# Antibody substitutions against a Streptomyces barrel-like protein

The target was an allene oxide cyclase barrel-like domain-containing protein from Streptomyces.

Target sequence, possibly a single domain: MQQLTRFPVTTGSVSQGDQVVVRSVLTDEAGNTVGETHGTCTTTRGIIQPGDEEAEQCLVTYTLPGGQITVQGMYFNYLDQGPFDNAITGGTGEYKKARGWVHSDTIRTTPPVKRRFTIHLV

Starting antibody Fv, numbered sequentially along each chain: VH: EVQLVESGGGLVQPGGSLRLSCAASGFTFSDNDSHWVRQAPGKGLEWVASIYLDDDNKYYADSVKGRFTISADTSKNTAYLQMNSLRAEDTAVYYCARYRDEDDSSTGVAFAYWGQGTLVTVSS VL: DIQMTQSPSSLSASVGDRVTITCRASQSLYSFFAWYQQKPGKAPKLLIYSTNKLQSGVPSRFSGSRSGTDFTLTISSLQPEDFATYYCQQYDLFTFTNTFGQGTKVEIK

The two are predicted to dock like this:
Amino acid sequence: MQQLTRFPVTTGSVSQGDQVVVRSVLTDEAGNTVGETHGTCTTTRGIIQPGDEEAEQCLVTYTLPGGQITVQGMYFNYLDQGPFDNAITGGTGEYKKARGWVHSDTIRTTPPVKRRFTIHLV
Amino acid sequence: EVQLVESGGGLVQPGGSLRLSCAASGFTFSDNDSHWVRQAPGKGLEWVASIYLDDDNKYYADSVKGRFTISADTSKNTAYLQMNSLRAEDTAVYYCARYRDEDDSSTGVAFAYWGQGTLVTVSS
Amino acid sequence: DIQMTQSPSSLSASVGDRVTITCRASQSLYSFFAWYQQKPGKAPKLLIYSTNKLQSGVPSRFSGSRSGTDFTLTISSLQPEDFATYYCQQYDLFTFTNTFGQGTKVEIK
Repeated sequence: MQQLTRFPVTTGSVSQGDQVVVRSVLTDEAGNTVGETHGTCTTTRGIIQPGDEEAEQCLVTYTLPGGQITVQGMYFNYLDQGPFDNAITGGTGEYKKARGWVHSDTIRTTPPVKRRFTIHLV
Repeated sequence: EVQLVESGGGLVQPGGSLRLSCAASGFTFSDNDSHWVRQAPGKGLEWVASIYLDDDNKYYADSVKGRFTISADTSKNTAYLQMNSLRAEDTAVYYCARYRDEDDSSTGVAFAYWGQGTLVTVSS
Repeated sequence: DIQMTQSPSSLSASVGDRVTITCRASQSLYSFFAWYQQKPGKAPKLLIYSTNKLQSGVPSRFSGSRSGTDFTLTISSLQPEDFATYYCQQYDLFTFTNTFGQGTKVEIK
């Protein structure tokens, strides 16, 4: 389950500074709700000329029963790119010493959209 | 084998109504998506509407919002397009379509399954 | 609103030619791109999904690629059965809506 809202700098174009806010429900593999993600993405490379590639940076917080994990990284275009690895930047509660990365895959692209997150702690 | 069969097309006057049907067969109706794409004579493809059956979510092209309604009856493996307030520019062949199947190793949305189309003519 | 600008609108080519068709999207994040072939009187046929992945049963002379928001369908060596109209299509993961390009008719020279 995913909720997305866009905040374009210029409607109908891809511009540096565009924002997307996102909320997702987290479930375990049996389908039980275990938490949520909350995030923002900001376009850092817009399209100025034909052929430009847009890029965005995302900040995502995982809210879990034992605490929070914060994750940061870049997204380019996930249509023709594989899964993304993003850095764990910190945590709270049970995760206050968290270091590592989160691997994310999109496994369903129609409603309800599903992504698989694998948290790698070191 | 997946088959999609449209029915319900015909001749109708401007302002009139028609209901199109898309019957699906050949495997489990498990992906919960159904779509209508139209093509005016001599013109290109235009997406019209989509329904995603898990949450009964419906989406429409701007050109048909408020006039067309997509729906489905999962017990009959059938999707419908109710077309009201028809206009001459709605004259087209109407295709029903379904996305390709996705799994962990193969994701991505595209219309892999198509019916043969049903003609709707809106004319005085 | 996502727009797909497809070019050229038509082209003439000979058997054996390399053919390139381009679509420009207004954005490429949160989207999937596909290419379709359509012959007169027939439903469209999926060729390429996810920008560059070949649909099952489609000959390997068809390929897709991307540079920024420019998406390209290439036919490496045109065959007699490839004379048709080609459409690009974008699915927007944000709005769950679809947009087709205007089409490119490939004709025999």

Every structure and effect described here was computed, with predicted complexes judged at their interface, and none was measured.

## 1. Light L93P

We began with light L93P, and predicted binding was weaker. In CDR-L3, Leu93 had rested against target Tyr78 and Thr109. Proline kept neither contact, the antibody shifted, and light Tyr30 lost its hydrogen bond to target Glu56. Proline's short, rigid ring probably could not fill the same space.

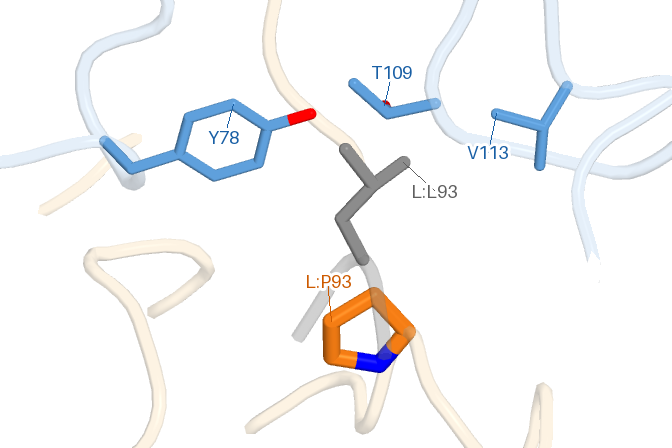
Light L93P near target Tyr78, Thr109 and Val113, with the old side chain gray, the new one orange and target residues blue. The close-ups each come from a single predicted structure, whose polar contacts are dashed; only those that persist from model to model count as bonds in the text.

## 2. Heavy D104R and light L29Y

Together, heavy D104R and light L29Y left predicted binding about the same. The CDR-H3 charge reversal removed a salt bridge to target Arg116. In CDR-L1, Leu29 had touched target Glu54; in a shifted pose, tyrosine also reached Arg6, Val14 and Val20 and hydrogen-bonded to Thr43 and Glu56. Gain and loss may have cancelled, and the incumbent, our best design so far, stayed.

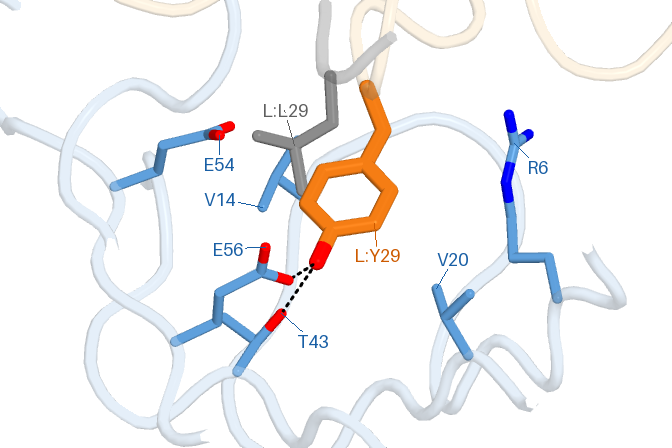
Light L29Y with target Arg6, Val14, Val20, Thr43, Glu54 and Glu56, the old binder laid onto the new pose.

## 3. Light Y30V and F32I

Combining light Y30V and F32I in CDR-L1 was predicted to be harmful. Tyr30 had packed against target Glu56 and Tyr78 while hydrogen-bonding to Glu56, whereas valine only grazed Leu79. Ile32 kept phenylalanine's contact with target Thr109 but lost Leu79, and the pose moved. We could not separate the two effects.

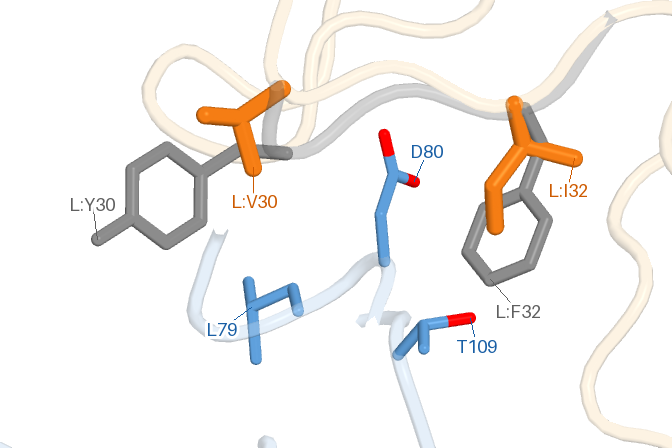
Light Y30V and F32I with target Leu79, Asp80 and Thr109, the old binder laid onto the new pose.

## 4. Light Y30H and F94L

With light Y30H and F94L, predicted binding weakened. Histidine traded tyrosine's side-chain contacts for a backbone hydrogen bond to target Tyr78. In CDR-L3, Leu94 lay against target Leu4 and Arg6, as phenylalanine had. That made position 30 the likelier cause, though the pair could not prove it.

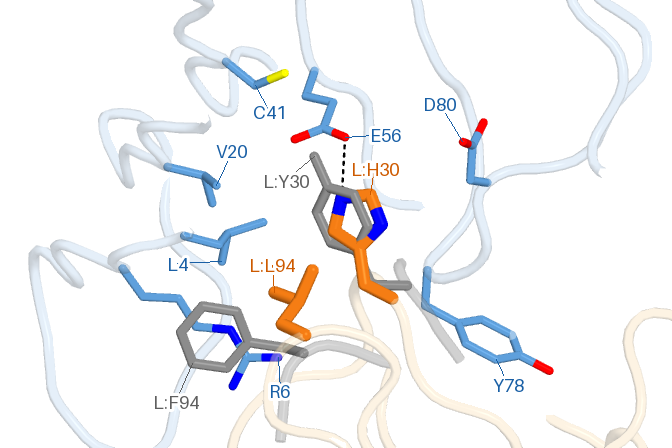
Light Y30H and F94L near target Leu4, Arg6, Glu56 and Tyr78.

## 5. Light Y30D

On its own, light Y30D was predicted to be harmful. Aspartate merely brushed target Arg115, giving up Glu56 and Tyr78. A short acid seemed a poor replacement for a ring that donated a hydrogen bond to a carboxylate. A new hydrogen bond from light Ser50 to target Asp80 did not make up the difference.

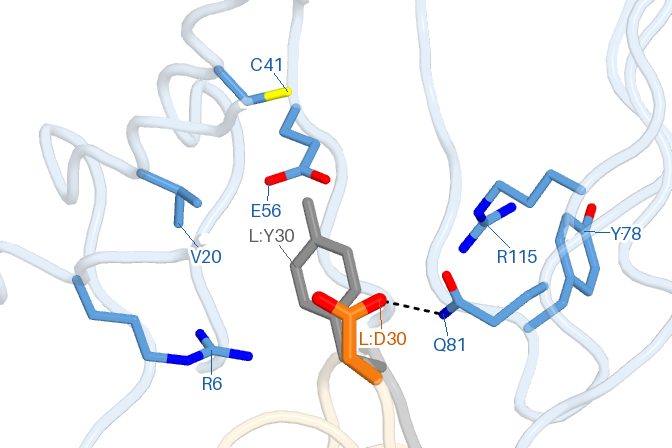
Light Y30D with target Arg6, Glu56, Tyr78 and Arg115.

## 6. Light S50D and F94L

Predicted binding was weaker for light S50D with F94L. Ser50, in CDR-L2, had no lasting target contact, and aspartate put a negative charge near target Asp80. Leu94 again kept target Leu4 and Arg6. Repulsion was a plausible explanation, but leucine had now appeared in two weaker pairs and could not be cleared.

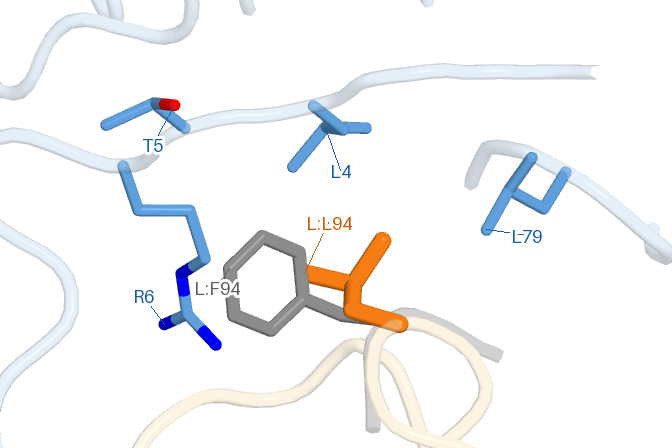
Light F94L beside target Leu4, Thr5, Arg6 and Leu79.

## 7. Light F33D

Light F33D was predicted to be harmless, with no gain to displace the incumbent. This CDR-L1 phenylalanine had leaned on target Leu79, and aspartate made no consistent contact. As the pose shifted, light Tyr30 lost its hydrogen bond to target Glu56 but reached Val14, while light Leu93 picked up Leu79. The rearrangement may have compensated.

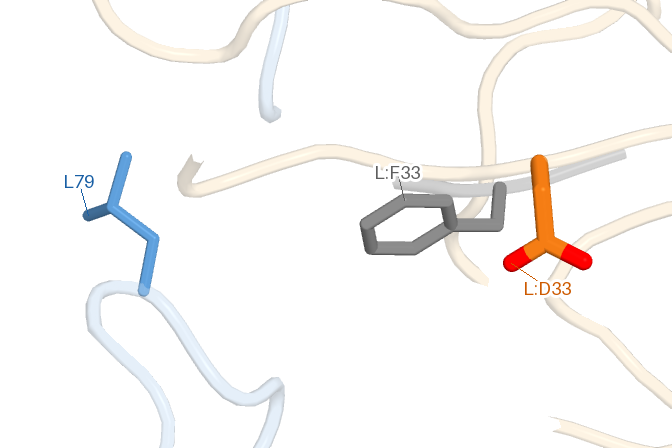
Light F33D beside target Leu79.

## 8. Heavy Y99E

Heavy Y99E made little difference to predicted binding, so the incumbent remained. Glutamate gave up the tyrosine's packing against target Thr110. Further along CDR-H3, heavy Ser105 formed hydrogen bonds with target Ile107 and Thr109, perhaps offsetting the loss.

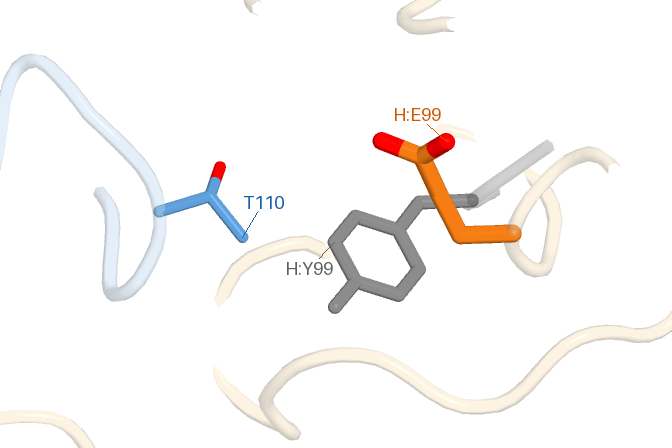
Heavy Y99E beside target Thr110.

## 9. Light L93W and F94I

Light L93W with F94I gave stronger predicted binding and became the incumbent. Where Leu93 had touched target Tyr78 and Thr109, tryptophan lay against Thr109 and Val113. Ile94 retained target Leu4 and Arg6 and added Val20. Heavy Ser106 also settled against target Thr106 and Ile107. A broad ring beside a branched hydrophobic side chain may have fitted this largely nonpolar patch better, but the credit belonged to the pair.

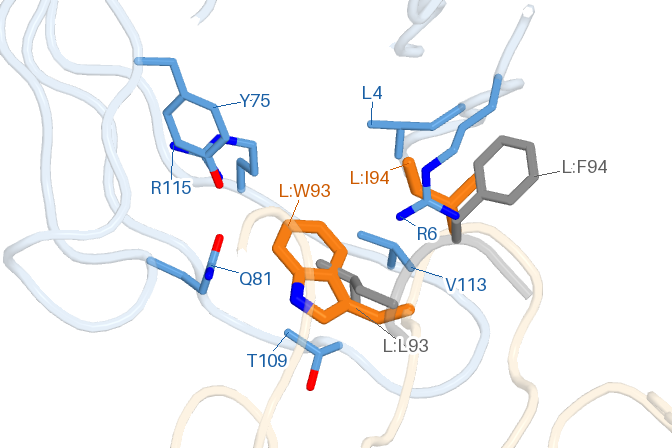
Light L93W and F94I with target Leu4, Arg6, Thr109 and Val113.

## 10. Light F32T

Added to that design, light F32T was predicted to be helpful, and we carried it forward. Phenylalanine had packed against target Thr109, while threonine only skimmed Leu79, so local contacts did not explain the gain. CDR-H3 rearranged, exchanging some earlier contacts for a backbone hydrogen bond between heavy Ser106 and target Ile107 and packing of heavy Thr107 against target Thr106 and Ile107. Removing the ring may have given that loop room.

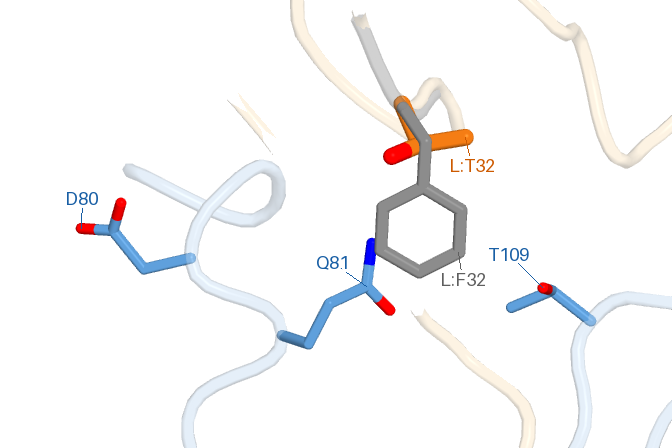
Light F32T near target Asp80, Gln81 and Thr109.

## 11. Light Y30S

Light Y30S made predicted binding much weaker. In the incumbent, Tyr30 sat against target Val20, Glu56 and Tyr78 and hydrogen-bonded to Glu56. Serine scarcely reached target Arg6, and heavy Ser106 and Thr107 lost contacts too. A hydroxyl apparently was not enough without the ring's reach and bulk.

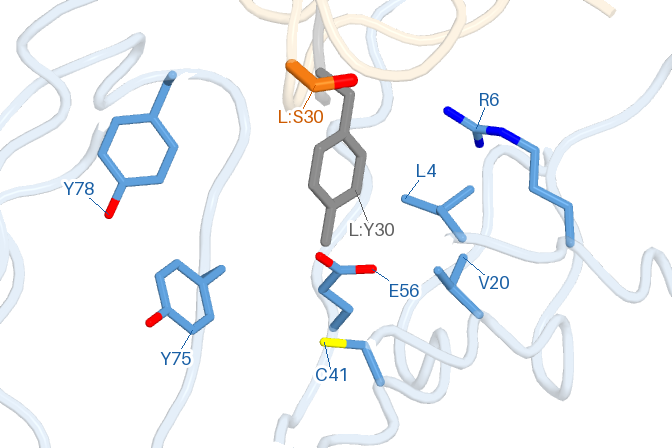
Light Y30S with target Arg6, Val20, Glu56 and Tyr78.

## 12. Light S28D

Light S28D was predicted to be very harmful. In CDR-L1, Ser28 had hydrogen-bonded to target Glu54 through both backbone and side chain. Aspartate turned to target Asn77 instead, and the backbone bond between light Ser26 and target Val14 disappeared. Replacing a donor with an acid beside Glu54 probably unsettled the loop.

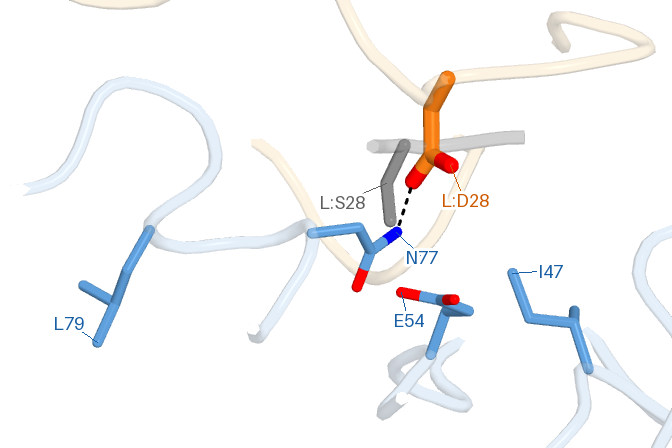
Light S28D with target Ile47, Glu54, Asn77 and Leu79.

## 13. Heavy Y99F

Predicted binding held steady with heavy Y99F, and we kept the incumbent. Phenylalanine preserved the contact with target Thr110, although heavy Ser106 lost its backbone bond to target Ile107. Taken with the earlier glutamate, this suggested that position 99 needed neither its hydroxyl nor its ring.

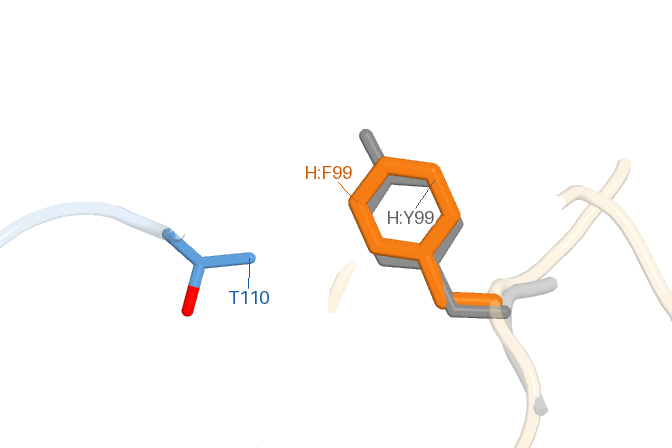
Heavy Y99F beside target Thr110.

## 14. Light L29S

Light L29S was predicted to be harmless but offered no advance. Leucine had packed against target Glu54, Glu56, Phe76 and Tyr78, with a backbone hydrogen bond to Glu54. Serine hydrogen-bonded to target Glu54 and Asn77, while neighboring contacts reshuffled. Polar bonds may have stood in for packing at this seemingly adaptable position.

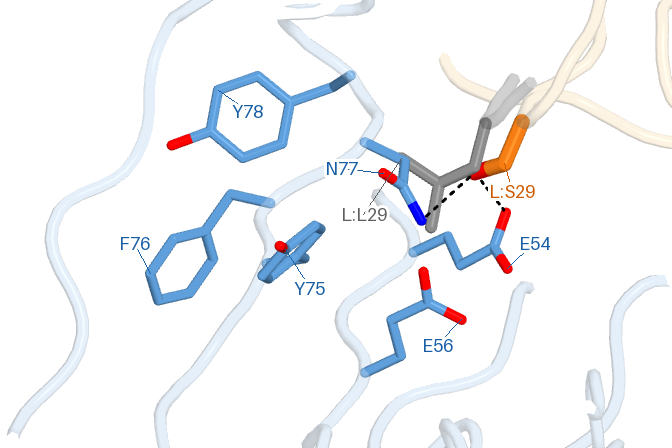
Light L29S with target Glu54, Glu56, Phe76, Asn77 and Tyr78.

## 15. Light D92N and I94T

Pairing light D92N with I94T weakened predicted binding. Neutral asparagine lost the CDR-L3 aspartate's salt bridge to target Arg6. Threonine kept target Leu4 but lost isoleucine's contacts with Arg6 and Val20. Either the missing charge or the reduced hydrophobic surface could have been responsible.

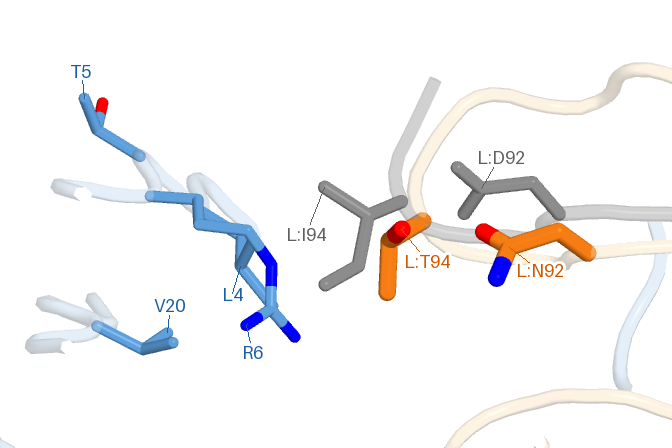
Light D92N and I94T with target Leu4, Thr5, Arg6 and Val20.

## 16. Light T32I

With light T32I, predicted binding was essentially unchanged, and threonine stayed. Where threonine had grazed target Leu79, isoleucine packed against Thr109, and CDR-H3 traded contacts along the target strand. The earlier gain therefore probably reflected a side chain smaller than phenylalanine more than threonine's polarity.

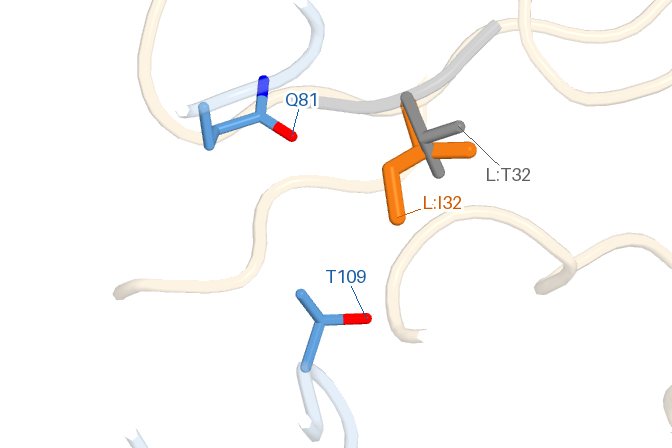
Light T32I near target Gln81 and Thr109.

## 17. Light Y30F

Predicted binding was far weaker with light Y30F. Lacking only the hydroxyl, the ring lost the hydrogen bond to target Glu56, left Val20 and Tyr78, and rested on Leu4. Light Ser26 and Ser28 also lost backbone bonds to the target. The hydroxyl seemed to hold the ring in place, and with it much of CDR-L1.

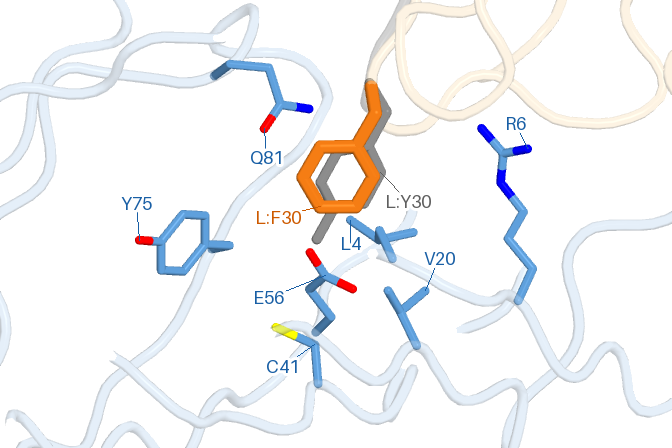
Light Y30F with target Leu4, Arg6, Val20 and Glu56.

## What this target wants

The best design was variant 10, carrying light F32T, L93W and F94I. Its predicted binding was far stronger than that of the starting antibody, with moderate confidence in the modelled interface.

Final sequence: VH: EVQLVESGGGLVQPGGSLRLSCAASGFTFSDNDSHWVRQAPGKGLEWVASIYLDDDNKYYADSVKGRFTISADTSKNTAYLQMNSLRAEDTAVYYCARYRDEDDSSTGVAFAYWGQGTLVTVSS VL: DIQMTQSPSSLSASVGDRVTITCRASQSLYSTFAWYQQKPGKAPKLLIYSTNKLQSGVPSRFSGSRSGTDFTLTISSLQPEDFATYYCQQYDWITFTNTFGQGTKVEIK

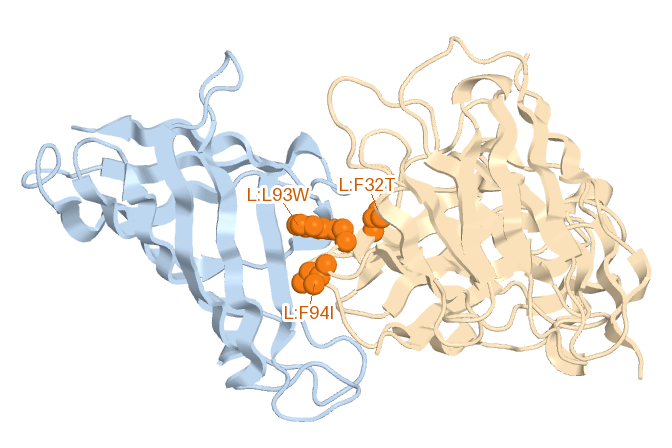
The final complex, with the target pale blue, the binder pale orange and side chains that differ from the start as orange spheres.

The predictions most clearly favored light Tyr30, with its ring against target Val20 and Tyr78 and its hydroxyl on Glu56. Every variant that replaced it had weaker predicted binding. They also favored light Ser28 as a small donor to target Glu54, and threonine or isoleucine over phenylalanine at light 32.

In CDR-L3, they favored the pairing of a large aromatic at 93 with a branched hydrophobic residue at 94, covering target Leu4, Val20, Tyr78, Thr109 and Val113. Light Asp92 opposite target Arg6 looked worth keeping, though it was never changed alone. Heavy Ser106 and Thr107 lined the target from Thr106 to Thr109, and heavy Asp54 paired with target Arg108, but those positions went untested.

Light 29, light 33 and heavy 99 tolerated the substitutions tried. The predictions argued against proline at light 93 and against aspartate near the target's acids, at light 28, light 30 and, less certainly, light 50.